# A minibinder against a Leptolinea DUF192 protein

We start with a 90-residue minibinder that lays a short strand and its helices against a DUF192 domain-containing protein from Leptolinea, or possibly one domain of it. Structures and outcomes alike are computed here, with no assay behind them.

The starting design: QVYDLDEFAKFSKEFKELIDEGASPKDLVEVVEKALKAARRMAKKVEKKLKKAKDDDEEREKLRDLLAFLLFIIEHMEVIIEVLKEEAAQ

The target: MRVVKITNLSNTSSIPLELGICSNFISRLRGLMFTQSIPMDGGHFFINPSEDRINSAIHMFFMEIDLAIIWLDSAGKVVDKIYANRWKTLAAPCKNARYIIETHPDRLREYNCGDVLEIKYE

Co-folded model of the target and the binder:
Amino acid sequence: MRVVKITNLSNTSSIPLELGICSNFISRLRGLMFTQSIPMDGGHFFINPSEDRINSAIHMFFMEIDLAIIWLDSAGKVVDKIYANRWKTLAAPCKNARYIIETHPDRLREYNCGDVLEIKYE
Amino acid sequence: QVYDLDEFAKFSKEFKELIDEGASPKDLVEVVEKALKAARRMAKKVEKKLKKAKDDDEEREKLRDLLAFLLFIIEHMEVIIEVLKEEAAQ
Repeated sequence: MRVVKITNLSNTSSIPLELGICSNFISRLRGLMFTQSIPMDGGHFFINPSEDRINSAIHMFFMEIDLAIIWLDSAGKVVDKIYANRWKTLAAPCKNARYIIETHPDRLREYNCGDVLEIKYE
Repeated sequence: QVYDLDEFAKFSKEFKELIDEGASPKDLVEVVEKALKAARRMAKKVEKKLKKAKDDDEEREKLRDLLAFLLFIIEHMEVIIEVLKEEAAQ
């Protein structure tokens, strides 16, 4: 699986994330339906074909764990973030987004709207 | 934007209860099919409200946003059902 390293250039105390790039919804669904935990520096990185609000929506219908959800525009700037509750949360970003980060919920506080992230493909 | 769709909260709770009880993939499919039918019904109601909302630009924009989200949910529920049916067939 291809990975991406995410560095918060606006918060130098935040350790980088190493995220698996998810290519489609089916792979995400099968990989996450029974997931019991997520590493503190891990998670998934979704790339939309274009900057969009609704196509960047998420739902937690099959998730057994909570997630931090962070939405980025094409420039890598954080445009929205939420704490997503397992089983319950249905959400779209308040602004158009190109990228969606799913990571450990304890990492959410490290990101704020307007933060600029470096996206490094490895 | 968190969407507060009461019927989805209900189906999500029902789904969680089935998982906690060790329900089969077939039982899970049935819950998702209920959610899909509810999403389709809600989408039709929103379309009907859009036709009635004539020159209220703010109301129409809110209804279009909700409709787009419901169509997103419908598409995802259809995929989820196919995945669960494949698991049930194994």

The binder's strand pairs with the target's, backbone to backbone, at Leu90 and Ala92. Its first helix covers the target's Phe61, Phe62 and Trp87. Its third helix runs from the target's Ile54 to Phe25, Ile26 and Leu29, flanked by salt bridges to Arg53 and Arg30.

Each step alters the best design so far, the parent. Substituted residues belong to the binder, and the residues they touch belong to the target.

## Step 1: K16R and V79Q

Lys16, in the first helix, rests on Trp87. Val79, in the third, touches Phe25 and Ile26. What this pair does, basically, is boost predicted binding, and both carry forward.

Arg16 keeps Trp87, despite lying near the like-charged Arg86. Gln79 keeps only Ile26, and the binder's Val32 loses Phe62. Arginine's flat guanidinium group may suit tryptophan, but we cannot credit either substitution separately.

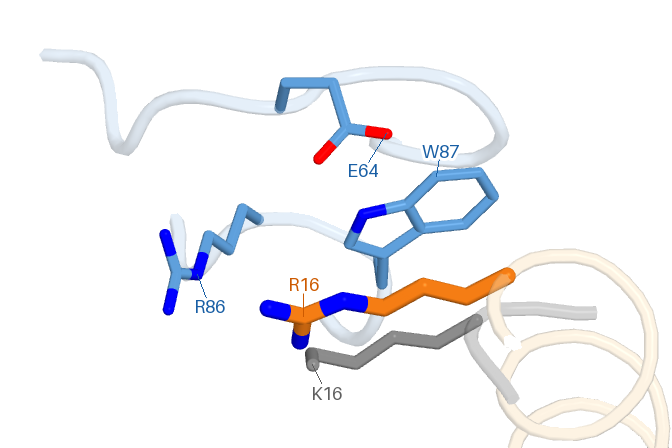
K16R near the target's Glu64, Arg86 and Trp87, with the old side chain gray, the new one orange and target residues blue. Dashes in these pictures mark polar contacts in a single prediction; the description keeps to bonds found in a majority of the models.

## Step 2: H76F and Q79E

His76, in the third helix, touches Phe25 and His59 and hydrogen-bonds to the latter. Gln79 touches Ile26. These two on the target: probable severe impairment, by prediction.

No reliable placement emerges. Phenylalanine cannot make histidine's hydrogen bond, and glutamate brings charge toward a greasy residue; either could matter.

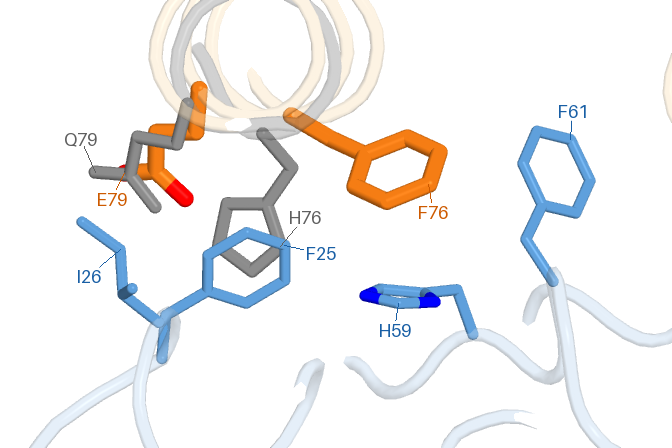
H76F and Q79E with the target's Phe25, Ile26, His59 and Phe61.

## Step 3: H76F

Now His76, the partner of Phe25 and His59, changes alone. The predicted effect on binding is strongly unfavorable.

The pose is again uncertain, so this substitution suffices to do the damage. The site probably needs a polar ring that can hydrogen-bond to His59.

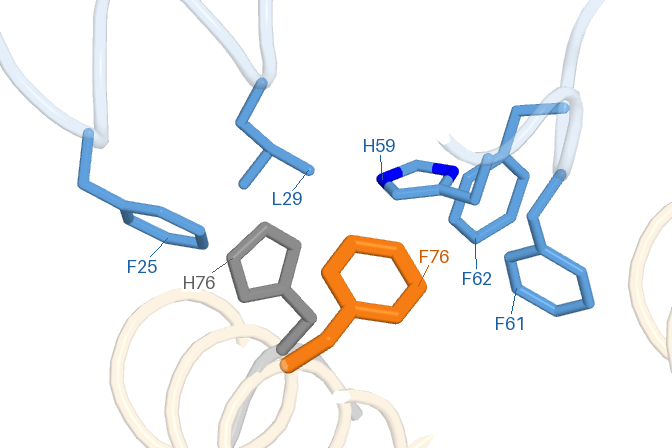
H76F among the target's Phe25, His59, Phe61 and Phe62.

## Step 4: F72K and I80R

Consider two third-helix residues: Phe72 lies against Ala57, and Ile80 against Phe25 and Phe62. Relative to the parent, predicted affinity is sharply lowered.

The binder finds no dependable position. Both substitutions put charge on hydrophobic surface, a plausible cost that we cannot divide between them.

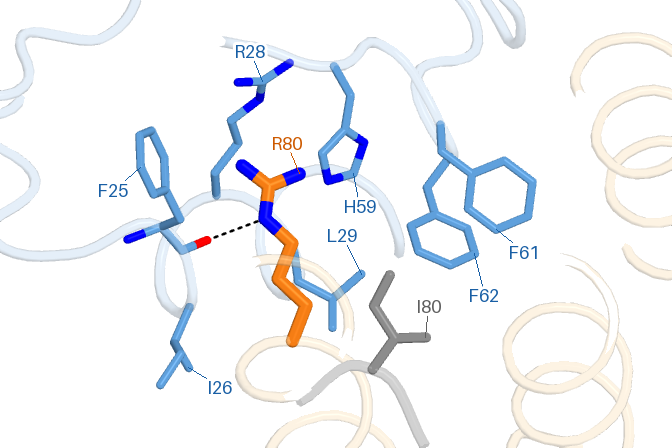
I80R near the target's Phe25, Leu29 and Phe62.

## Step 5: Y3F and S12N

Tyr3, on the strand, pairs with Leu90 and also touches Ala91. Ser12, in the first helix, meets Phe61 and hydrogen-bonds to the Trp87 backbone. What these substitutions do is greatly reduce predicted binding.

There is no trustworthy pose to inspect. Asparagine may be too large for serine's place, though the lost tyrosine hydroxyl could also contribute.

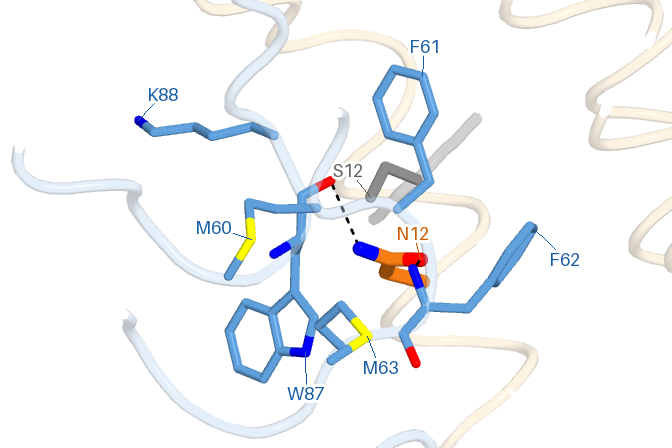
S12N beside the target's Phe61, Phe62 and Trp87.

## Step 6: Q1E and Q79S

Gln1 makes a backbone hydrogen bond with Ala92, and Gln79 leans on Ile26. This pair on the target: a large predicted impairment.

The placement is unresolved. Serine may be too short to cover Ile26, while glutamate could in principle keep the backbone bond, so the cause stays open.

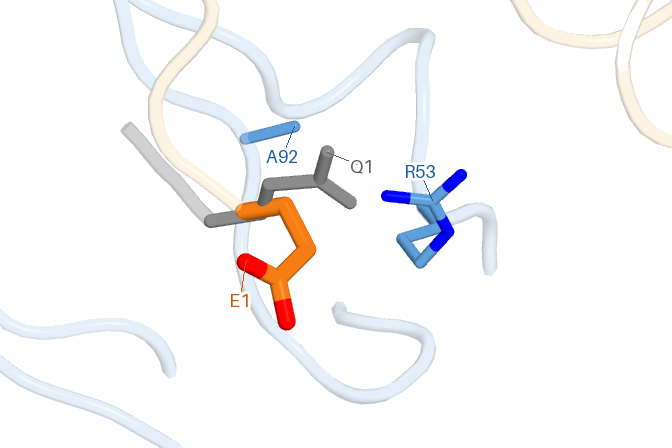
Q1E with the target's Arg53 and Ala92.

## Step 7: D65P and E86A

Asp65 and Glu86 form the third helix's salt bridges, to Arg53 and Arg30 respectively. The computed effect of replacing them is heavily unfavorable.

No convincing complex results. Both charges are gone, and proline may also distort the helix.

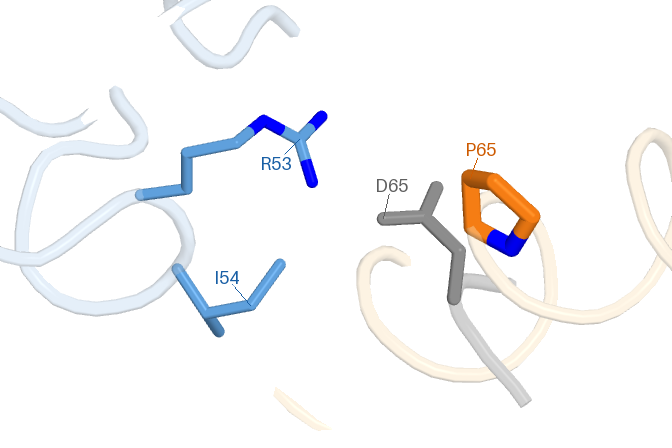
D65P next to the target's Arg53 and Ile54.

## Step 8: F72I

Consider Phe72 on its own, with its ring against Ala57. Relative to the parent, predicted affinity is greatly raised, and F72I carries forward.

Ile72 only grazes Ile54, but the pose shifts. The binder's Asp4 now touches Lys88 and hydrogen-bonds to Thr89, and its Leu5 trades Leu90 for Phe61. Its Tyr3 loses Ala91, and its Ser12 leaves Phe61. Perhaps the bulky ring was keeping the binder from a better seat.

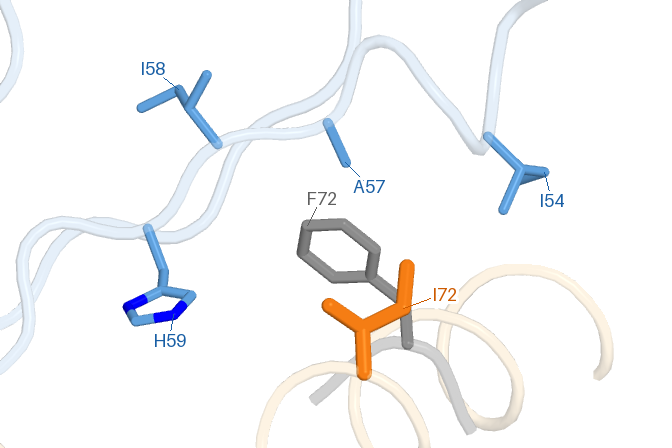
F72I near the target's Ile54, Ala57 and His59.

## Step 9: A9F and R16N

In the first helix, Ala9 now touches Lys88, while Arg16 forms a salt bridge with Glu64 and hydrogen-bonds to the Met33 backbone. What the pair does is cut predicted binding steeply.

Phe9 reaches Trp87 as well as Lys88. Asn16 still touches Glu64 and bonds to the Phe62 backbone, but the salt bridge is gone. That loss may be responsible, or the added bulk at position 9.

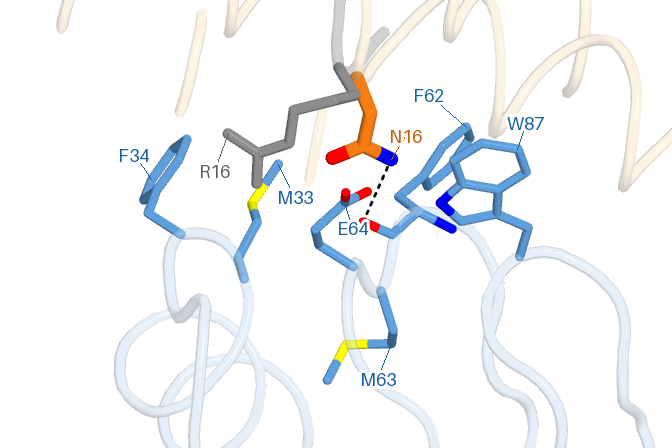
R16N with the target's Met33, Phe62 and Glu64.

## Step 10: I80V

Ile80 sits among Phe25, Leu29 and Phe62. I80V on the target: probable major impairment in the prediction.

Valine, one carbon smaller, keeps both phenylalanines but misses Leu29. Contacts rearrange elsewhere too, with the binder's Asp4 and Ala9 coming away from Lys88. This hydrophobic patch seems to need isoleucine's full reach.

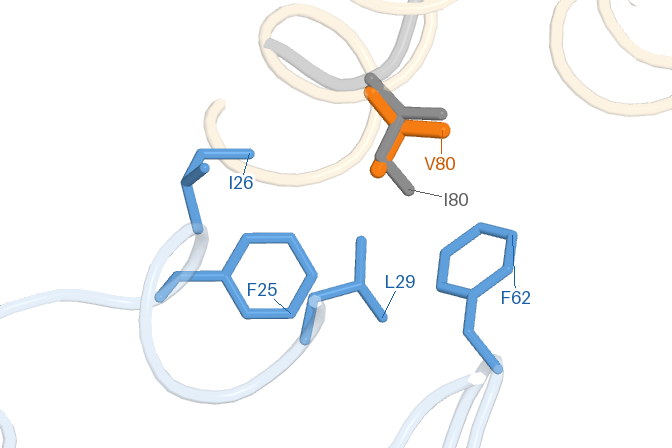
I80V against the target's Phe25, Leu29 and Phe62.

## Step 11: Q1S and H76F

Gln1 pairs with the Ala92 backbone; His76 touches Phe25 and bonds to His59. The predicted effect of this combination is very unfavorable.

We get no settled pose. H76F did the same alone on the earlier parent, so we learn little about serine.

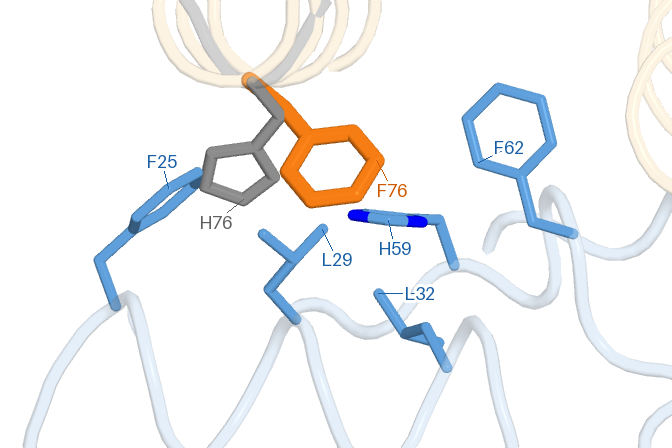
H76F near the target's Phe25, Leu29 and His59.

## Step 12: F11Y and I80K

Consider Phe11, in the first helix, just brushing Phe62, and Ile80 in its hydrophobic patch. Relative to the parent, computed affinity falls a long way.

The binder cannot be placed reliably. Charge at position 80 is the likelier culprit, echoing the arginine variant, although neither charged residue is tested alone.

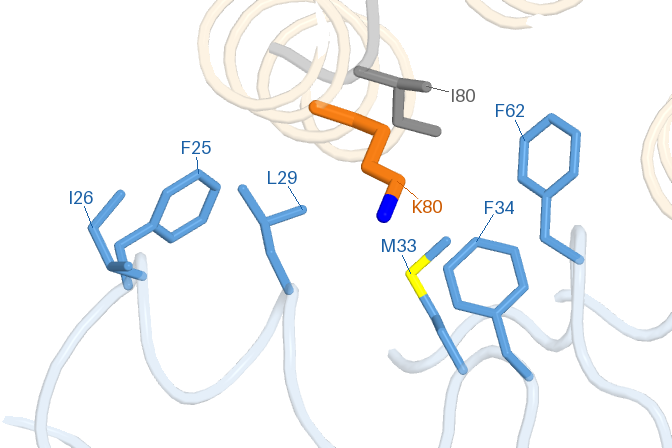
I80K among the target's Phe25, Leu29, Met33 and Phe62.

## Step 13: H76F

Here His76 changes alone in the shifted pose, where it still meets Phe25 and His59. What H76F does is drastically reduce predicted binding.

The pose becomes uncertain, suggesting that the hydrogen bond matters in this seating too.

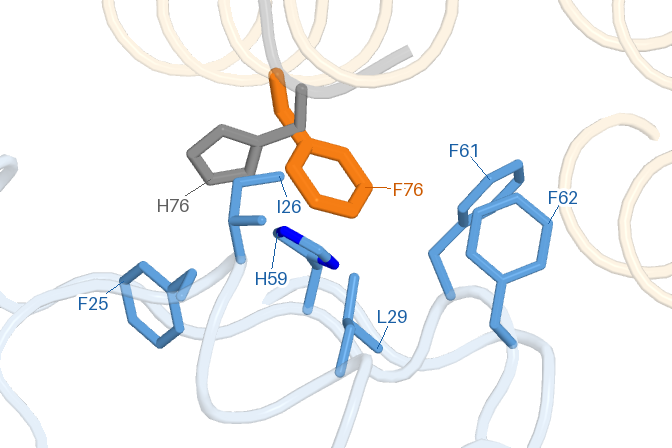
H76F with the target's Phe25, His59 and Phe62.

## Step 14: V31I and H76F

Val31, in the second helix, has no lasting target contact, while His76 holds Phe25 and His59. Together on the target: a severe predicted impairment.

No clear placement appears. Losing the histidine probably accounts for this, and Ile31 offers no rescue.

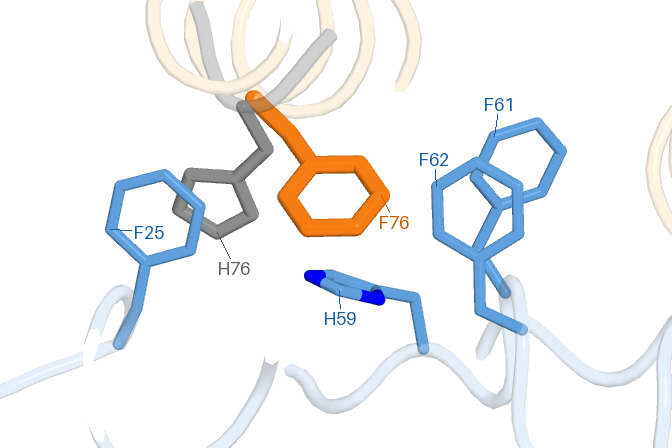
H76F beside the target's Phe25, His59 and Phe61.

## Step 15: D4Q and V83Y

Asp4, on the strand, touches Lys88 and hydrogen-bonds to Asn85 and Thr89. Val83, in the third helix, touches Ile26. The predicted effect on binding is favorable, and both substitutions carry forward.

Gln4 gives up Asn85 but keeps Lys88 and lies against Thr89, still hydrogen-bonded. Tyr83 moves onto Arg30, where an aromatic ring may suit the guanidinium group. The binder's Leu5 regains Leu90 and its Ile72 settles against Ile54, while its Ile73 leaves His59. Either substitution could supply the gain.

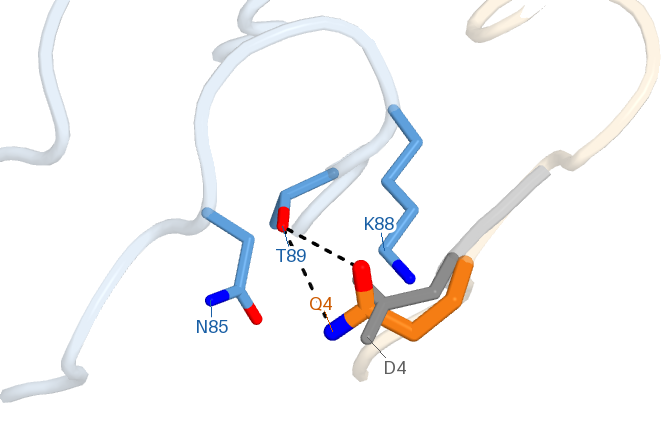
D4Q with the target's Asn85, Lys88 and Thr89.

## Step 16: F8L and D27E

Consider Phe8, in the first helix against Phe61, and Asp27, in the second with no regular target partner. Relative to the parent, predicted affinity is much lower.

Leu8 still touches Phe61, and Glu27 stays uninvolved. The binder's Ile72 loses Ile54 as its Ile73 regains His59. An aromatic ring may suit Phe61 better, but the contacts do not explain so large a drop.

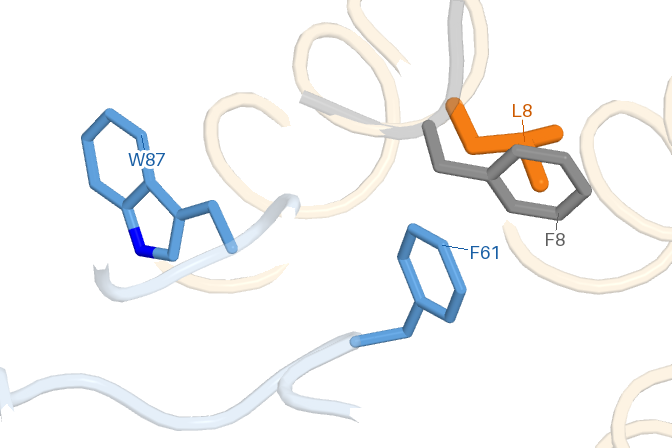
F8L near the target's Phe61 and Trp87.

## Step 17: Y3F and H76F

Tyr3 pairs with and rests on Leu90; His76 touches Phe25 and bonds to His59. What this pair does, basically, is weaken predicted binding greatly.

This time we can see the contacts. Phe3 retains only the backbone pairing. Phe76 touches Phe25, His59 and Phe62, without the hydrogen bond. Elsewhere, the binder's Asp6 gains a salt bridge to Lys88, while its Gln1 loses a bond to Arg53. Extra hydrophobic contact apparently cannot replace histidine's polar interaction, though Y3F may share the cost.

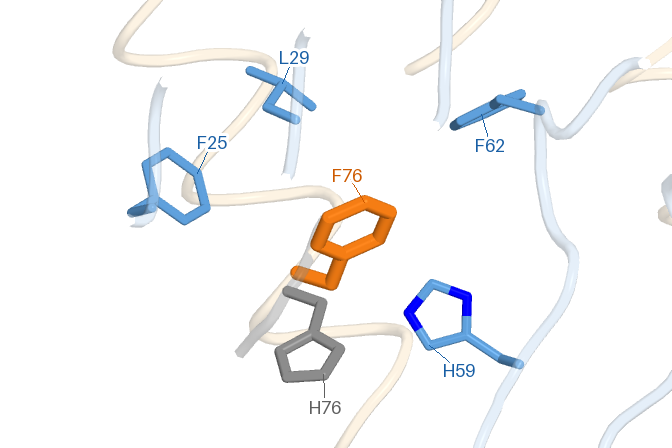
H76F among the target's Phe25, Leu29, His59 and Phe62.

## The resulting design

The best design overall comes from step 15 and carries D4Q, K16R, F72I, V79Q and V83Y. It is predicted to bind far better than the start, with a confidently modelled interface.

Its sequence: QVYQLDEFAKFSKEFRELIDEGASPKDLVEVVEKALKAARRMAKKVEKKLKKAKDDDEEREKLRDLLAFLLIIIEHMEQIIEYLKEEAAQ

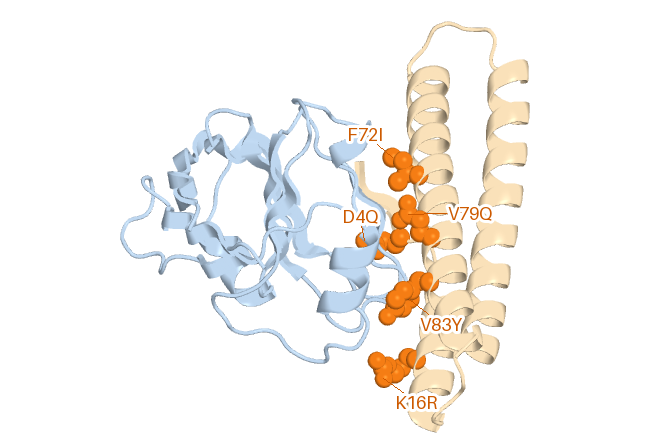
The whole final complex, with the target pale blue, the binder pale orange and side chains that differ from the start as orange spheres.

## What this target wants

The predictions favor a strand paired with the target's Lys88, Leu90 and Ala92, alongside helices covering its hydrophobic surface. The clearest preferences lie on the binder's third helix: histidine at 76 to hydrogen-bond with His59, isoleucine at 80 to span Phe25, Leu29 and Phe62, and isoleucine rather than phenylalanine at 72, beside Ile54.

With less certainty, because these change only in pairs, they favor an aromatic ring at binder position 8 against Phe61, a small polar residue at 12, arginine at 16 for Glu64 and Trp87, and an acid at 65 for Arg53. Glutamines at 4 and 79 and tyrosine at 83 also belong to the favored design.

The changes to avoid, by prediction, are phenylalanine at 76, a shorter side chain at 80 and, probably, charge against the hydrophobic patch.